# Side-chain swaps in an antibody Fv against a molybdopterin synthase subunit

The target is the molybdopterin synthase sulfur carrier subunit from Chloroflexota.

Target sequence: MIRINVLFFAAMRTLTGKKSEEVELPDAACISGLKDELIARYPDGELIIKSMLASINQVFADAEAELSDGDEVALFPHVSGG

Starting Fv, numbered sequentially along each chain: VH: EVQLQQSGPELVQPGASVKISCKTSGYDFNYGDLHWVKQSHGKSLEWIGGIYILINAISYKQSFKDKATLTVDKSSSTAYMELNSLTSEDSAVYYCATDNFEYWGQGTLVTVSA VL: DILLTQSPAILSVSPGERVSFSCRASQSIDIFRHWFQQRINGSPRLLIEYVYLLVSGIPSRFSGSGSGTDFTLTINSVESEDIADYYCQQDYESPITFGSGTKLEIK

Co-folded model of the target and the binder:
């Protein structure tokens, strides 16, 4: 198990009611696995969560990016037209 | 408390340029999405462009690509918009906004004299 | 560009009435539609994100709904502080666009 700190911006903050949350995930989990866990916690936000961009330790990350214990993940809105 | 403080009103002559600032506080600027919005008197809101600071992505509405230049200064947590070659059609209130439009500046009135 | 058509341009209601604001998109834009309030001499204020998600600090009398190309902002019981212009927005694709607005008046 790895333990990560997730930062919530914009609609993620509204949806979760939190600025951040600690999340436990299996070893070798990736951003898509984190999103699946968050959808399980906040099922009404499935489409919002799926639409979010992610960063790992302030570096942009795609859905396949692997997480490590102690990582800081930010979820923030998609870039329109970008 | 998140605040966006914009620079004060500008009265300028046609052909001049103006640079509007938007200083942020209470928000992590590195995760910022800074948008600029034009509102002419009595008219709707018009998106000019935006910048996602973390990924250094900048997007402009096509009609503003040659009019506006968006920049940021991370050390001062400040976003800037420069408008060039001003005409009377550029007279408007200009807003900055961040966190997907959840927080807005107070607006900056730009008046281009005839 | 995605056009957002708001109707009517002006809504005139009495205090306590239920009012609904209409916004139609020129194409389907999934959940990427949002609502803003702007009081006279004020900055725009985000009310609702992603069709229905009420922003923290916004009174519960505000709600949003819709699907496809048509979506609605509703105030269940209008209060005098709700006198403002209301704008819909899309950020499905660039450029981000706003509707022309609907003015709410209290008679």
């Amino acid at each position: 198990m790895i333990r990560i700190n997730v930062l919530f911006f914009a609609a993620m903050r509204t949806l979760t009611g939190k600025k951040s949350e600690e999340v436990e995930l299996p070893d070798a989990a990736c951003i898509s696995g984190l999103k699946d866990e968050l959808i399980a916690r906040y099922p009404d936000g499935e489409l919002i969560i799926k639409s979010m961009l992610a960063s790992i330790n302030q570096v942009f990350a795609d859905a396949e990016a692997e997480l490590s214990d102690g990582d800081e993940v930010a979820l923030f809105p998609h870039v329109s037209g970008g | 408390e998140v605040q966006l403080q914009q620079s004060g009103p500008e009265l300028v002559q046609p052909g001049a340029s103006v640079k509007i600032s938007c200083k942020t506080s209470g928000y992590d600027f590195n995760y910022g999405d800074l948008h600029w919005v034009k509102q002419s008197h009595g008219k709707s809101l018009e998106w000019i462009g935006g910048i996602y600071i973390l990924i250094n992505a900048i997007s402009y509405k096509q009609s503003f690509k040659d009019k506006a230049t968006l920049t940021v200064d991370k050390s001062s947590s400040t976003a800037y918009m420069e408008l060039n070659s001003l005409t009377s059609e550029d007279s408007a209130v200009y807003y900055c906004a961040t966190d997907n439009f959840e927080y807005w500046g107070q607006g900056t009135l730009v008046t281009v004299s005839a | 560009d995605i056009l957002l058509t708001q109707s009517p341009a002006i809504l005139s209601v009495s205090p306590g009435e239920r009012v609904s604001f209409s916004c139609r998109a020129s194409q389907s834009i999934d959940i990427f539609r949002h609502w803003f309030q702007q009081r006279i001499n004020g900055s725009p204020r985000l009310l609702i994100e992603y069709v229905y998600l009420l922003v923290s600090g916004i009174p519960s009398r505000f709600s949003g709904s819709g699907s496809g190309t048509d979506f609605t902002l509703t105030i269940n019981s209008v209060e005098s502080e709700d006198i403002a212009d209301y704008y819909c927005q899309q950020d499905y694709e660039s450029p981000i666009t706003f509707g022309s607005g609907t003015k709410l008046e209290i008679k």

All structures and binding effects described here are model predictions, not experimental findings.

## Light-chain Tyr50→Glu

In predicted binding, Tyr50→Glu is a step backward from the starting design, which remains the current lead. The tyrosine rests against target Ala11, Ile48 and Met52. The glutamate cannot be placed reliably, but a charge probably suits this nonpolar patch poorly.

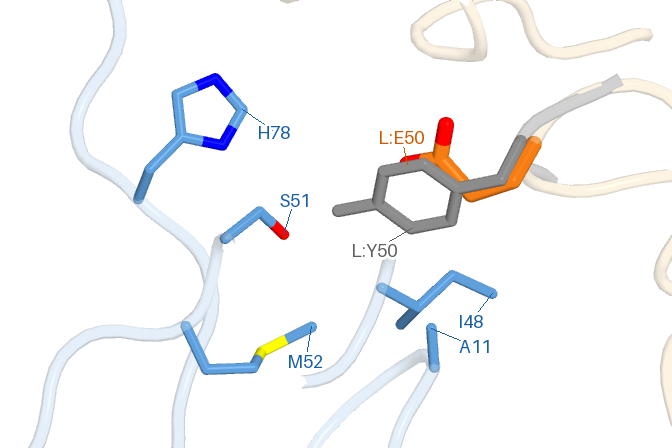
Light-chain Tyr50→Glu overlaid on the earlier pose, with the old side chain gray, the new one orange and target residues, including Ala11, Ile48 and Met52, blue. In every panel, a dashed line is a polar contact in that particular model; the text counts only contacts that most of the models share.

## Heavy-chain Tyr52→Asp

Taken alone, Tyr52→Asp is expected to bind far less tightly than the current lead. The tyrosine lies along target Phe76 to Val79 and hydrogen-bonds to the backbone of Pro77 and His78. The aspartate's position is uncertain, though it seems too short and polar to replace the ring.

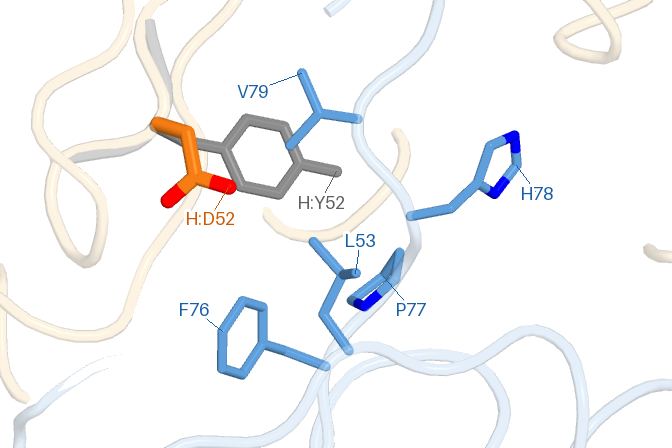
Heavy-chain Tyr52→Asp overlaid on the earlier pose, beside target Phe76 to Val79.

## Light-chain Asp91→Thr

Versus the current lead, Asp91→Thr is predicted to be the stronger binder and is carried forward. A backbone hydrogen bond to target Ser80 gives way to glancing contact with Val79 and Ser80, while light-chain Ile96 gains packing against target Val79. Removing a charge beside this loop may make it easier to bury.

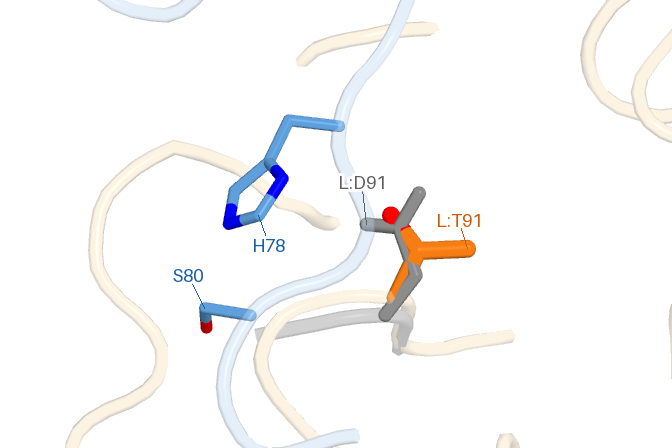
Light-chain Asp91→Thr near target His78 and Ser80.

## Heavy-chain Ile55→Leu

In modelled binding, Ile55→Leu improves on the current lead and is kept. The isoleucine meets target Phe60 in the starting model but has no consistent partner in the lead. Leucine makes that contact, perhaps because branching farther from the backbone fits the ring better.

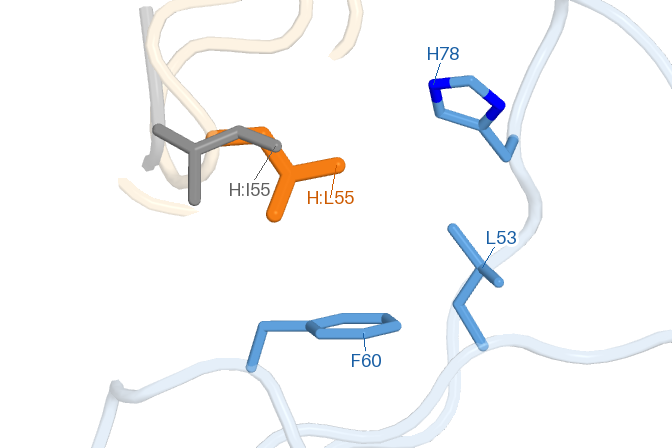
Heavy-chain Ile55→Leu near target Leu53, Phe60 and His78.

## Heavy-chain Tyr52→Trp

On its own, Tyr52→Trp is expected to bind about as tightly as the current lead, which stands. The tyrosine now contacts target His78, whereas tryptophan contacts Val79. The larger ring appears simply to trade one neighbour for another.

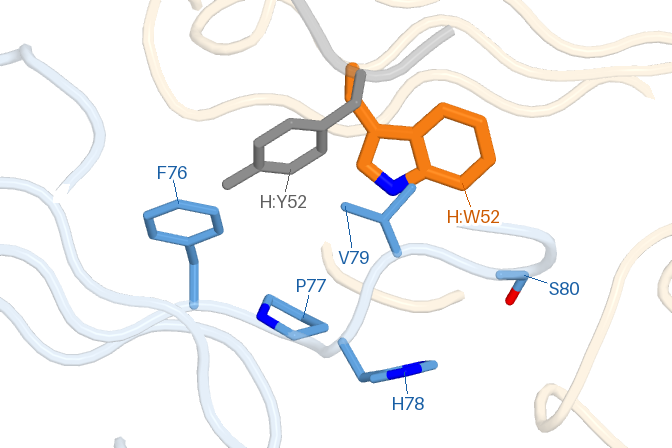
Heavy-chain Tyr52→Trp beside target Phe76 to Ser80.

## Light-chain Tyr50→Met

Against the current lead, Tyr50→Met is predicted to be a comparable binder and is not adopted. Methionine keeps target Ala11 and Ile48 but loses Met52, while light-chain Leu53 picks up target Leu15. Given the glutamate result, nonpolar character seems to matter more here than a ring.

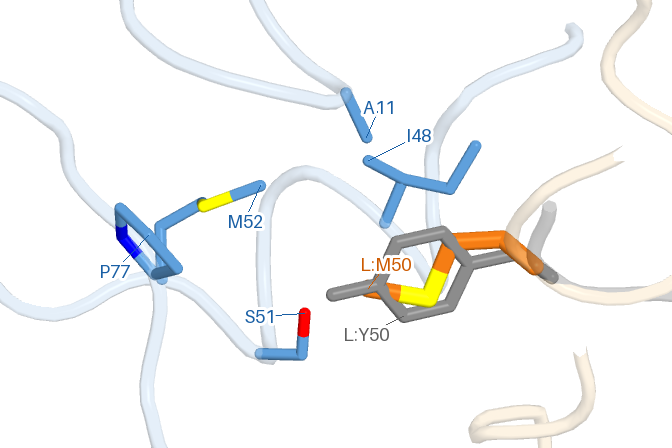
Light-chain Tyr50→Met near target Ala11, Ile48 and Met52.

## Heavy-chain Asn100→Leu / light-chain Glu49→Met / light-chain Tyr50→Met

In computed binding, Asn100→Leu/Glu49→Met/Tyr50→Met is a large step backward from the current lead. Heavy-chain Leu100 and light-chain Met49 each add contact with target Ala10, but light-chain Met50 and Leu53 lose target Met52 and Ala11, respectively. Tyr50→Met alone is neutral, so the cost probably lies in the other swaps or the combination.

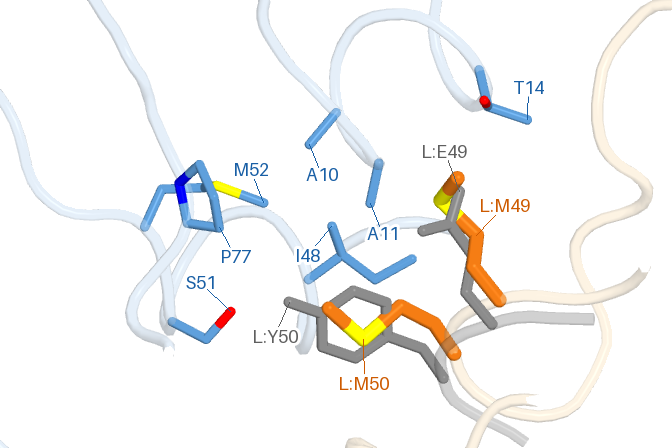
Light-chain Glu49→Met/Tyr50→Met near target Ala10, Ala11, Ile48 and Met52.

## Light-chain Ile31→Ala

By itself, Ile31→Ala is expected to bind less tightly than the current lead. Isoleucine covers the target's helical Leu47 and Ile48, while alanine only grazes Leu47, suggesting that nonpolar reach matters. Heavy-chain Tyr31 also loses its contacts with target Gln58 and Glu72.

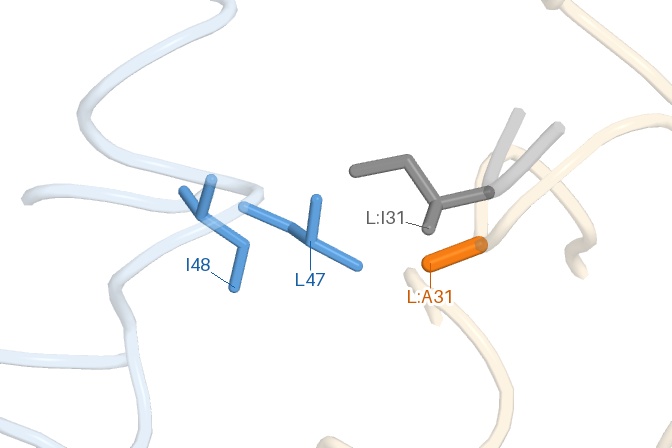
Light-chain Ile31→Ala beside target Leu47 and Ile48.

## Heavy-chain Tyr31→Arg

Versus the current lead, Tyr31→Arg is predicted to be much the weaker binder. Tyrosine sits against target Leu7, Phe9, Gln58 and Ala74 and hydrogen-bonds to Glu72. Arginine forms a salt bridge with Glu72 but loses Ala74, and heavy-chain Leu54 loses target Phe76. The charge pair apparently cannot replace a ring on this largely nonpolar sheet surface.

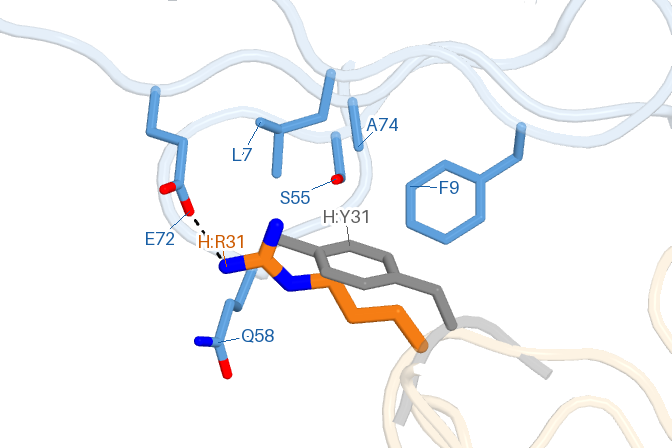
Heavy-chain Tyr31→Arg among target Leu7, Phe9, Glu72 and Ala74.

## Heavy-chain Leu54→Tyr

In predicted binding, Leu54→Tyr falls far behind the current lead. Leucine touches target Gln58 and Phe76, whereas tyrosine retains only Phe76. The long, rigid ring may fit poorly between them.

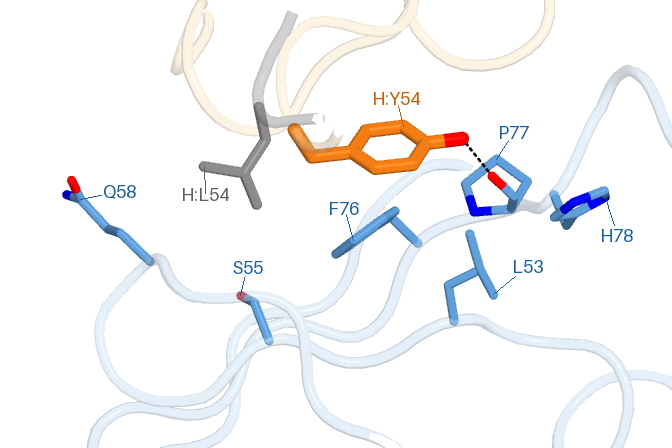
Heavy-chain Leu54→Tyr near target Gln58 and Phe76.

## Light-chain Tyr52→Thr

Taken alone, Tyr52→Thr is expected to bind about as tightly as the current lead, which is retained. The hydrogen bond to the backbone of target Asp44 disappears and threonine finds no lasting contact, so that bond probably contributes little.

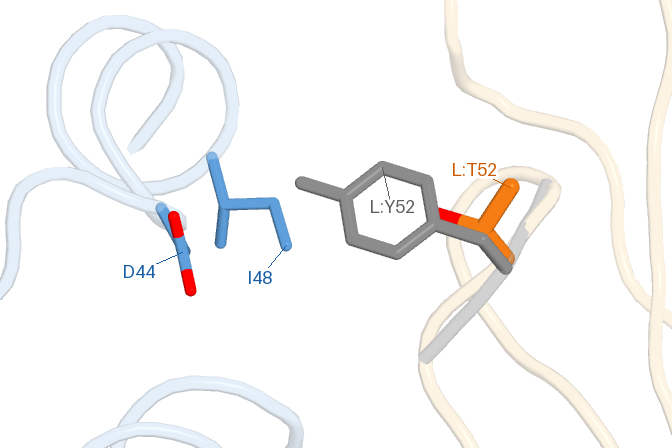
Light-chain Tyr52→Thr near target Asp44 and Ile48.

## Heavy-chain Asp33→Phe

Compared with the current lead, Asp33→Phe is modelled as a far weaker binder. Aspartate has no stable target contact, and phenylalanine reaches target Val79. However, heavy-chain Asp99 loses its hydrogen bond to target Ala10 and its salt bridge with Arg13, and heavy-chain Asn100 shifts from target Pro77 to Ala10. The added bulk seems to disturb CDR-H3.

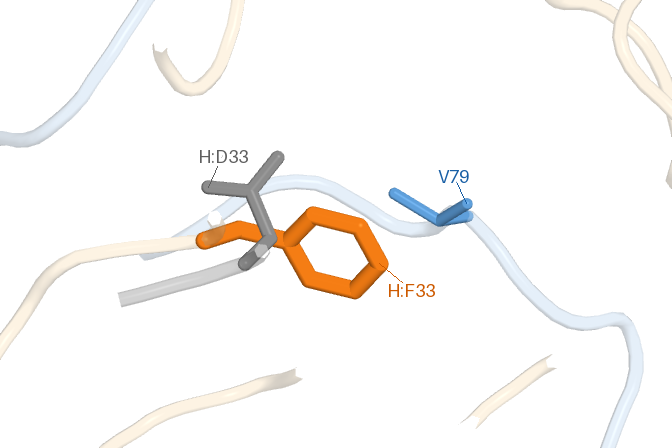
Heavy-chain Asp33→Phe beside target Val79.

## Light-chain Ser56→Asn

In computed binding, Ser56→Asn is neither a gain nor a loss, and the current lead stands. Serine brushes target Thr14, and asparagine brushes Arg13 as well, consistent with a peripheral position.

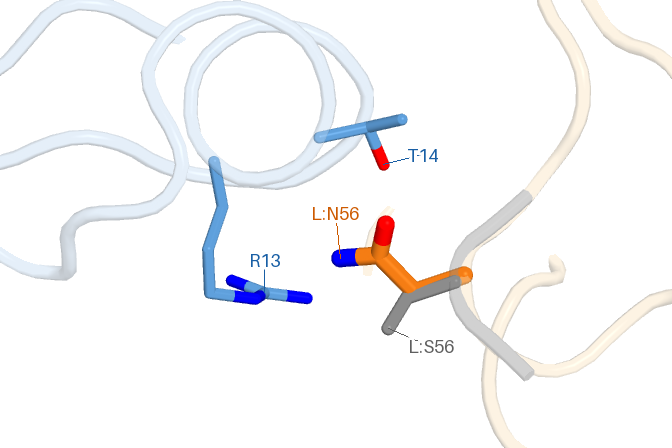
Light-chain Ser56→Asn near target Arg13 and Thr14.

## Heavy-chain Asn100→Phe

On its own, Asn100→Phe is expected to bind more tightly than the current lead and is carried forward. Phenylalanine keeps target Pro77 and adds Val79, plausibly covering this nonpolar stretch better than an amide does. Elsewhere, light-chain Leu53 gains target Leu15, and heavy-chain Tyr103 loses a hydrogen bond to target Arg13.

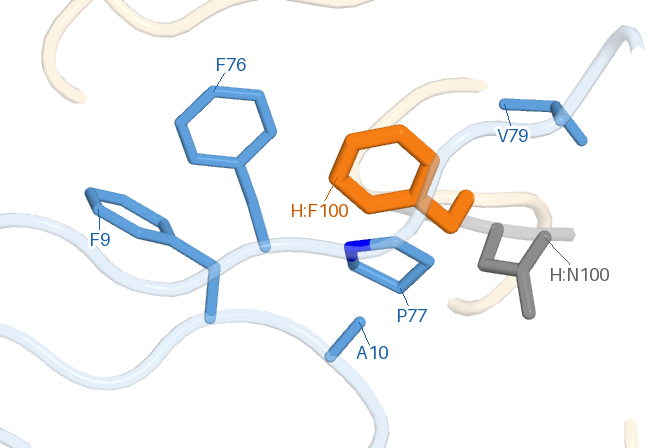
Heavy-chain Asn100→Phe near target Phe76, Pro77 and Val79.

## Heavy-chain Leu54→Ile / heavy-chain Tyr103→Asp / light-chain Leu53→Phe

Versus the current lead, Leu54→Ile/Tyr103→Asp/Leu53→Phe is predicted to be a much weaker binder. Heavy-chain Ile54 loses target Gln58, and heavy-chain Asp103 loses a faint contact with target Arg13. Light-chain Phe53 keeps the leucine's partners, but light-chain Ile31 loses target Ile48 and light-chain Glu49 its hydrogen bond to target Thr14. No single swap can be blamed in this candidate.

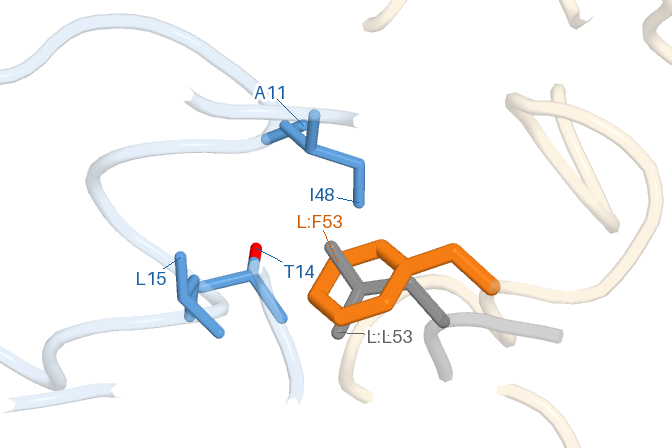
Light-chain Leu53→Phe among target Ala11, Thr14, Leu15 and Ile48.

## Light-chain Phe32→Ile

In modelled binding, Phe32→Ile is a step down from the current lead. The ring leans on target Ser51, which isoleucine seems too short to reach. Heavy-chain Asp99 also loses packing against target Ala10.

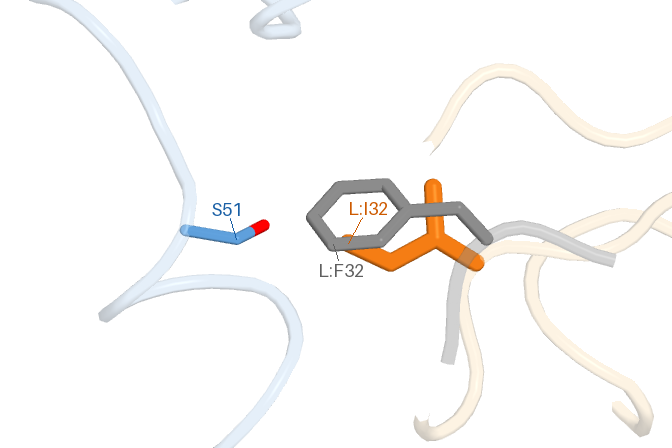
Light-chain Phe32→Ile beside target Ser51.

## Heavy-chain Tyr52→His / heavy-chain Glu102→Ala / light-chain Phe32→His

Taken together, Tyr52→His/Glu102→Ala/Phe32→His is expected to bind more tightly than the current lead, and all three swaps are kept. Heavy-chain residue 52 shifts from target Val79 to Phe76, heavy-chain Ala102 gives up a salt bridge with target Arg13, and light-chain His32 only skims target Ser51. These local changes do not explain the gain. New contacts at the target's tail may contribute: light-chain Glu93 meets target Gly82, and light-chain Ser94 forms a backbone-to-backbone hydrogen bond with target Ser80. The candidate does not isolate any one swap.

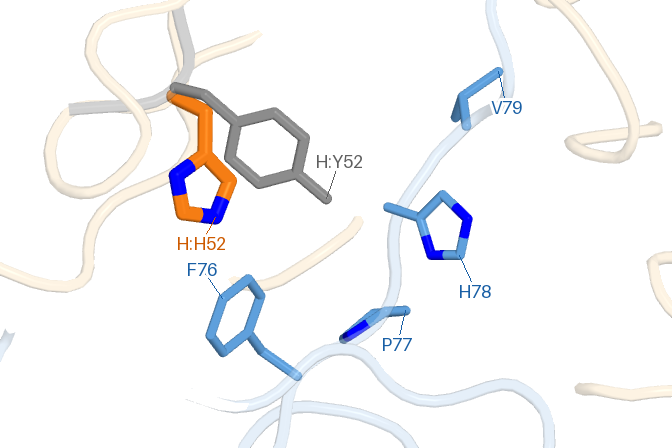
Heavy-chain Tyr52→His beside target Phe76 to Val79.

## Heavy-chain Tyr31→Val / light-chain Tyr50→Phe / light-chain Ile96→Gln

Against the current lead, Tyr31→Val/Tyr50→Phe/Ile96→Gln is predicted to be a far weaker binder. Heavy-chain Val31 loses target Leu7, Ala74 and Glu72, while light-chain Phe50 keeps the tyrosine's partners. Light-chain Gln96 loosens the contact with target Val79, and the new tail contacts vanish. These losses probably outweigh extra packing by heavy-chain Leu54 and Phe100, though each swap's share is unknown.

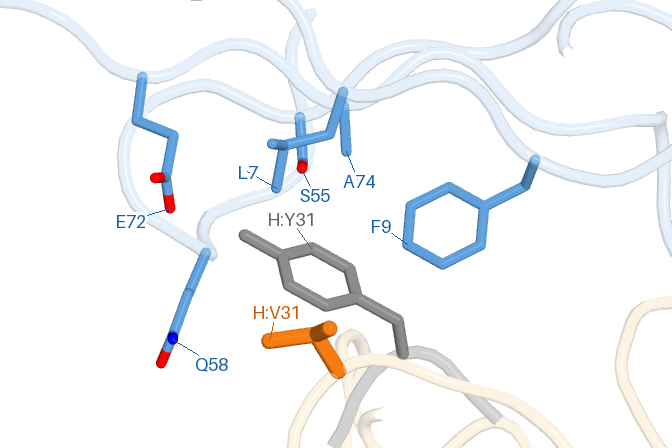
Heavy-chain Tyr31→Val among target Leu7, Phe9, Glu72 and Ala74.

## The resulting design and the target's preferences

The best candidate carries heavy-chain Tyr52→His/Ile55→Leu/Asn100→Phe/Glu102→Ala and light-chain Phe32→His/Asp91→Thr. It is predicted to bind far better than the start, with a confidently modelled interface.

Final Fv: VH: EVQLQQSGPELVQPGASVKISCKTSGYDFNYGDLHWVKQSHGKSLEWIGGIHILLNAISYKQSFKDKATLTVDKSSSTAYMELNSLTSEDSAVYYCATDFFAYWGQGTLVTVSA VL: DILLTQSPAILSVSPGERVSFSCRASQSIDIHRHWFQQRINGSPRLLIEYVYLLVSGIPSRFSGSGSGTDFTLTINSVESEDIADYYCQQTYESPITFGSGTKLEIK

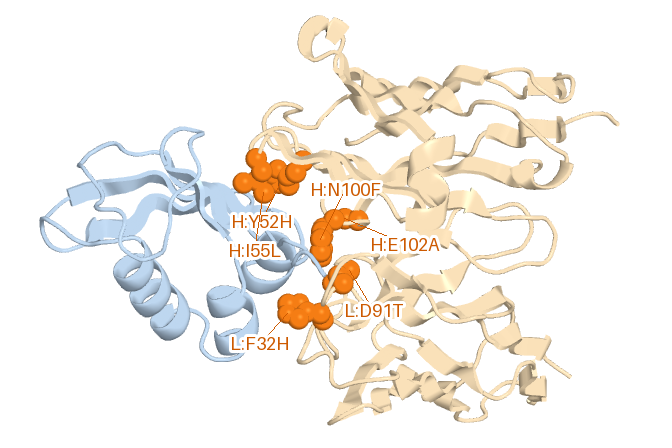
The final complex, with the target pale blue, the binder pale orange and side chains that differ from the start as orange spheres.

On the heavy chain, the predictions favor Tyr31, which covers the target's sheet and hydrogen-bonds to its Glu72, and Phe100 against target Pro77 to Val79. They also favor a ring at position 52, and leucines at 54 and 55 facing target Gln58 and Phe60. Heavy-chain Asp99, never itself swapped, supplies polar contacts to target Ala10 and Arg13.

On the light chain, they favor sizeable nonpolar side chains at 31 and 50 against the target's helices, and threonine over aspartate at 91. Light-chain Leu53 and Ile96 add nonpolar packing, while positions 52 and 56 tolerate the swaps tried.

The predictions argue against acidic residues at light-chain 50 or heavy-chain 52, arginine at heavy-chain 31, large rings at heavy-chain 33 or 54, alanine at light-chain 31 and isoleucine at light-chain 32.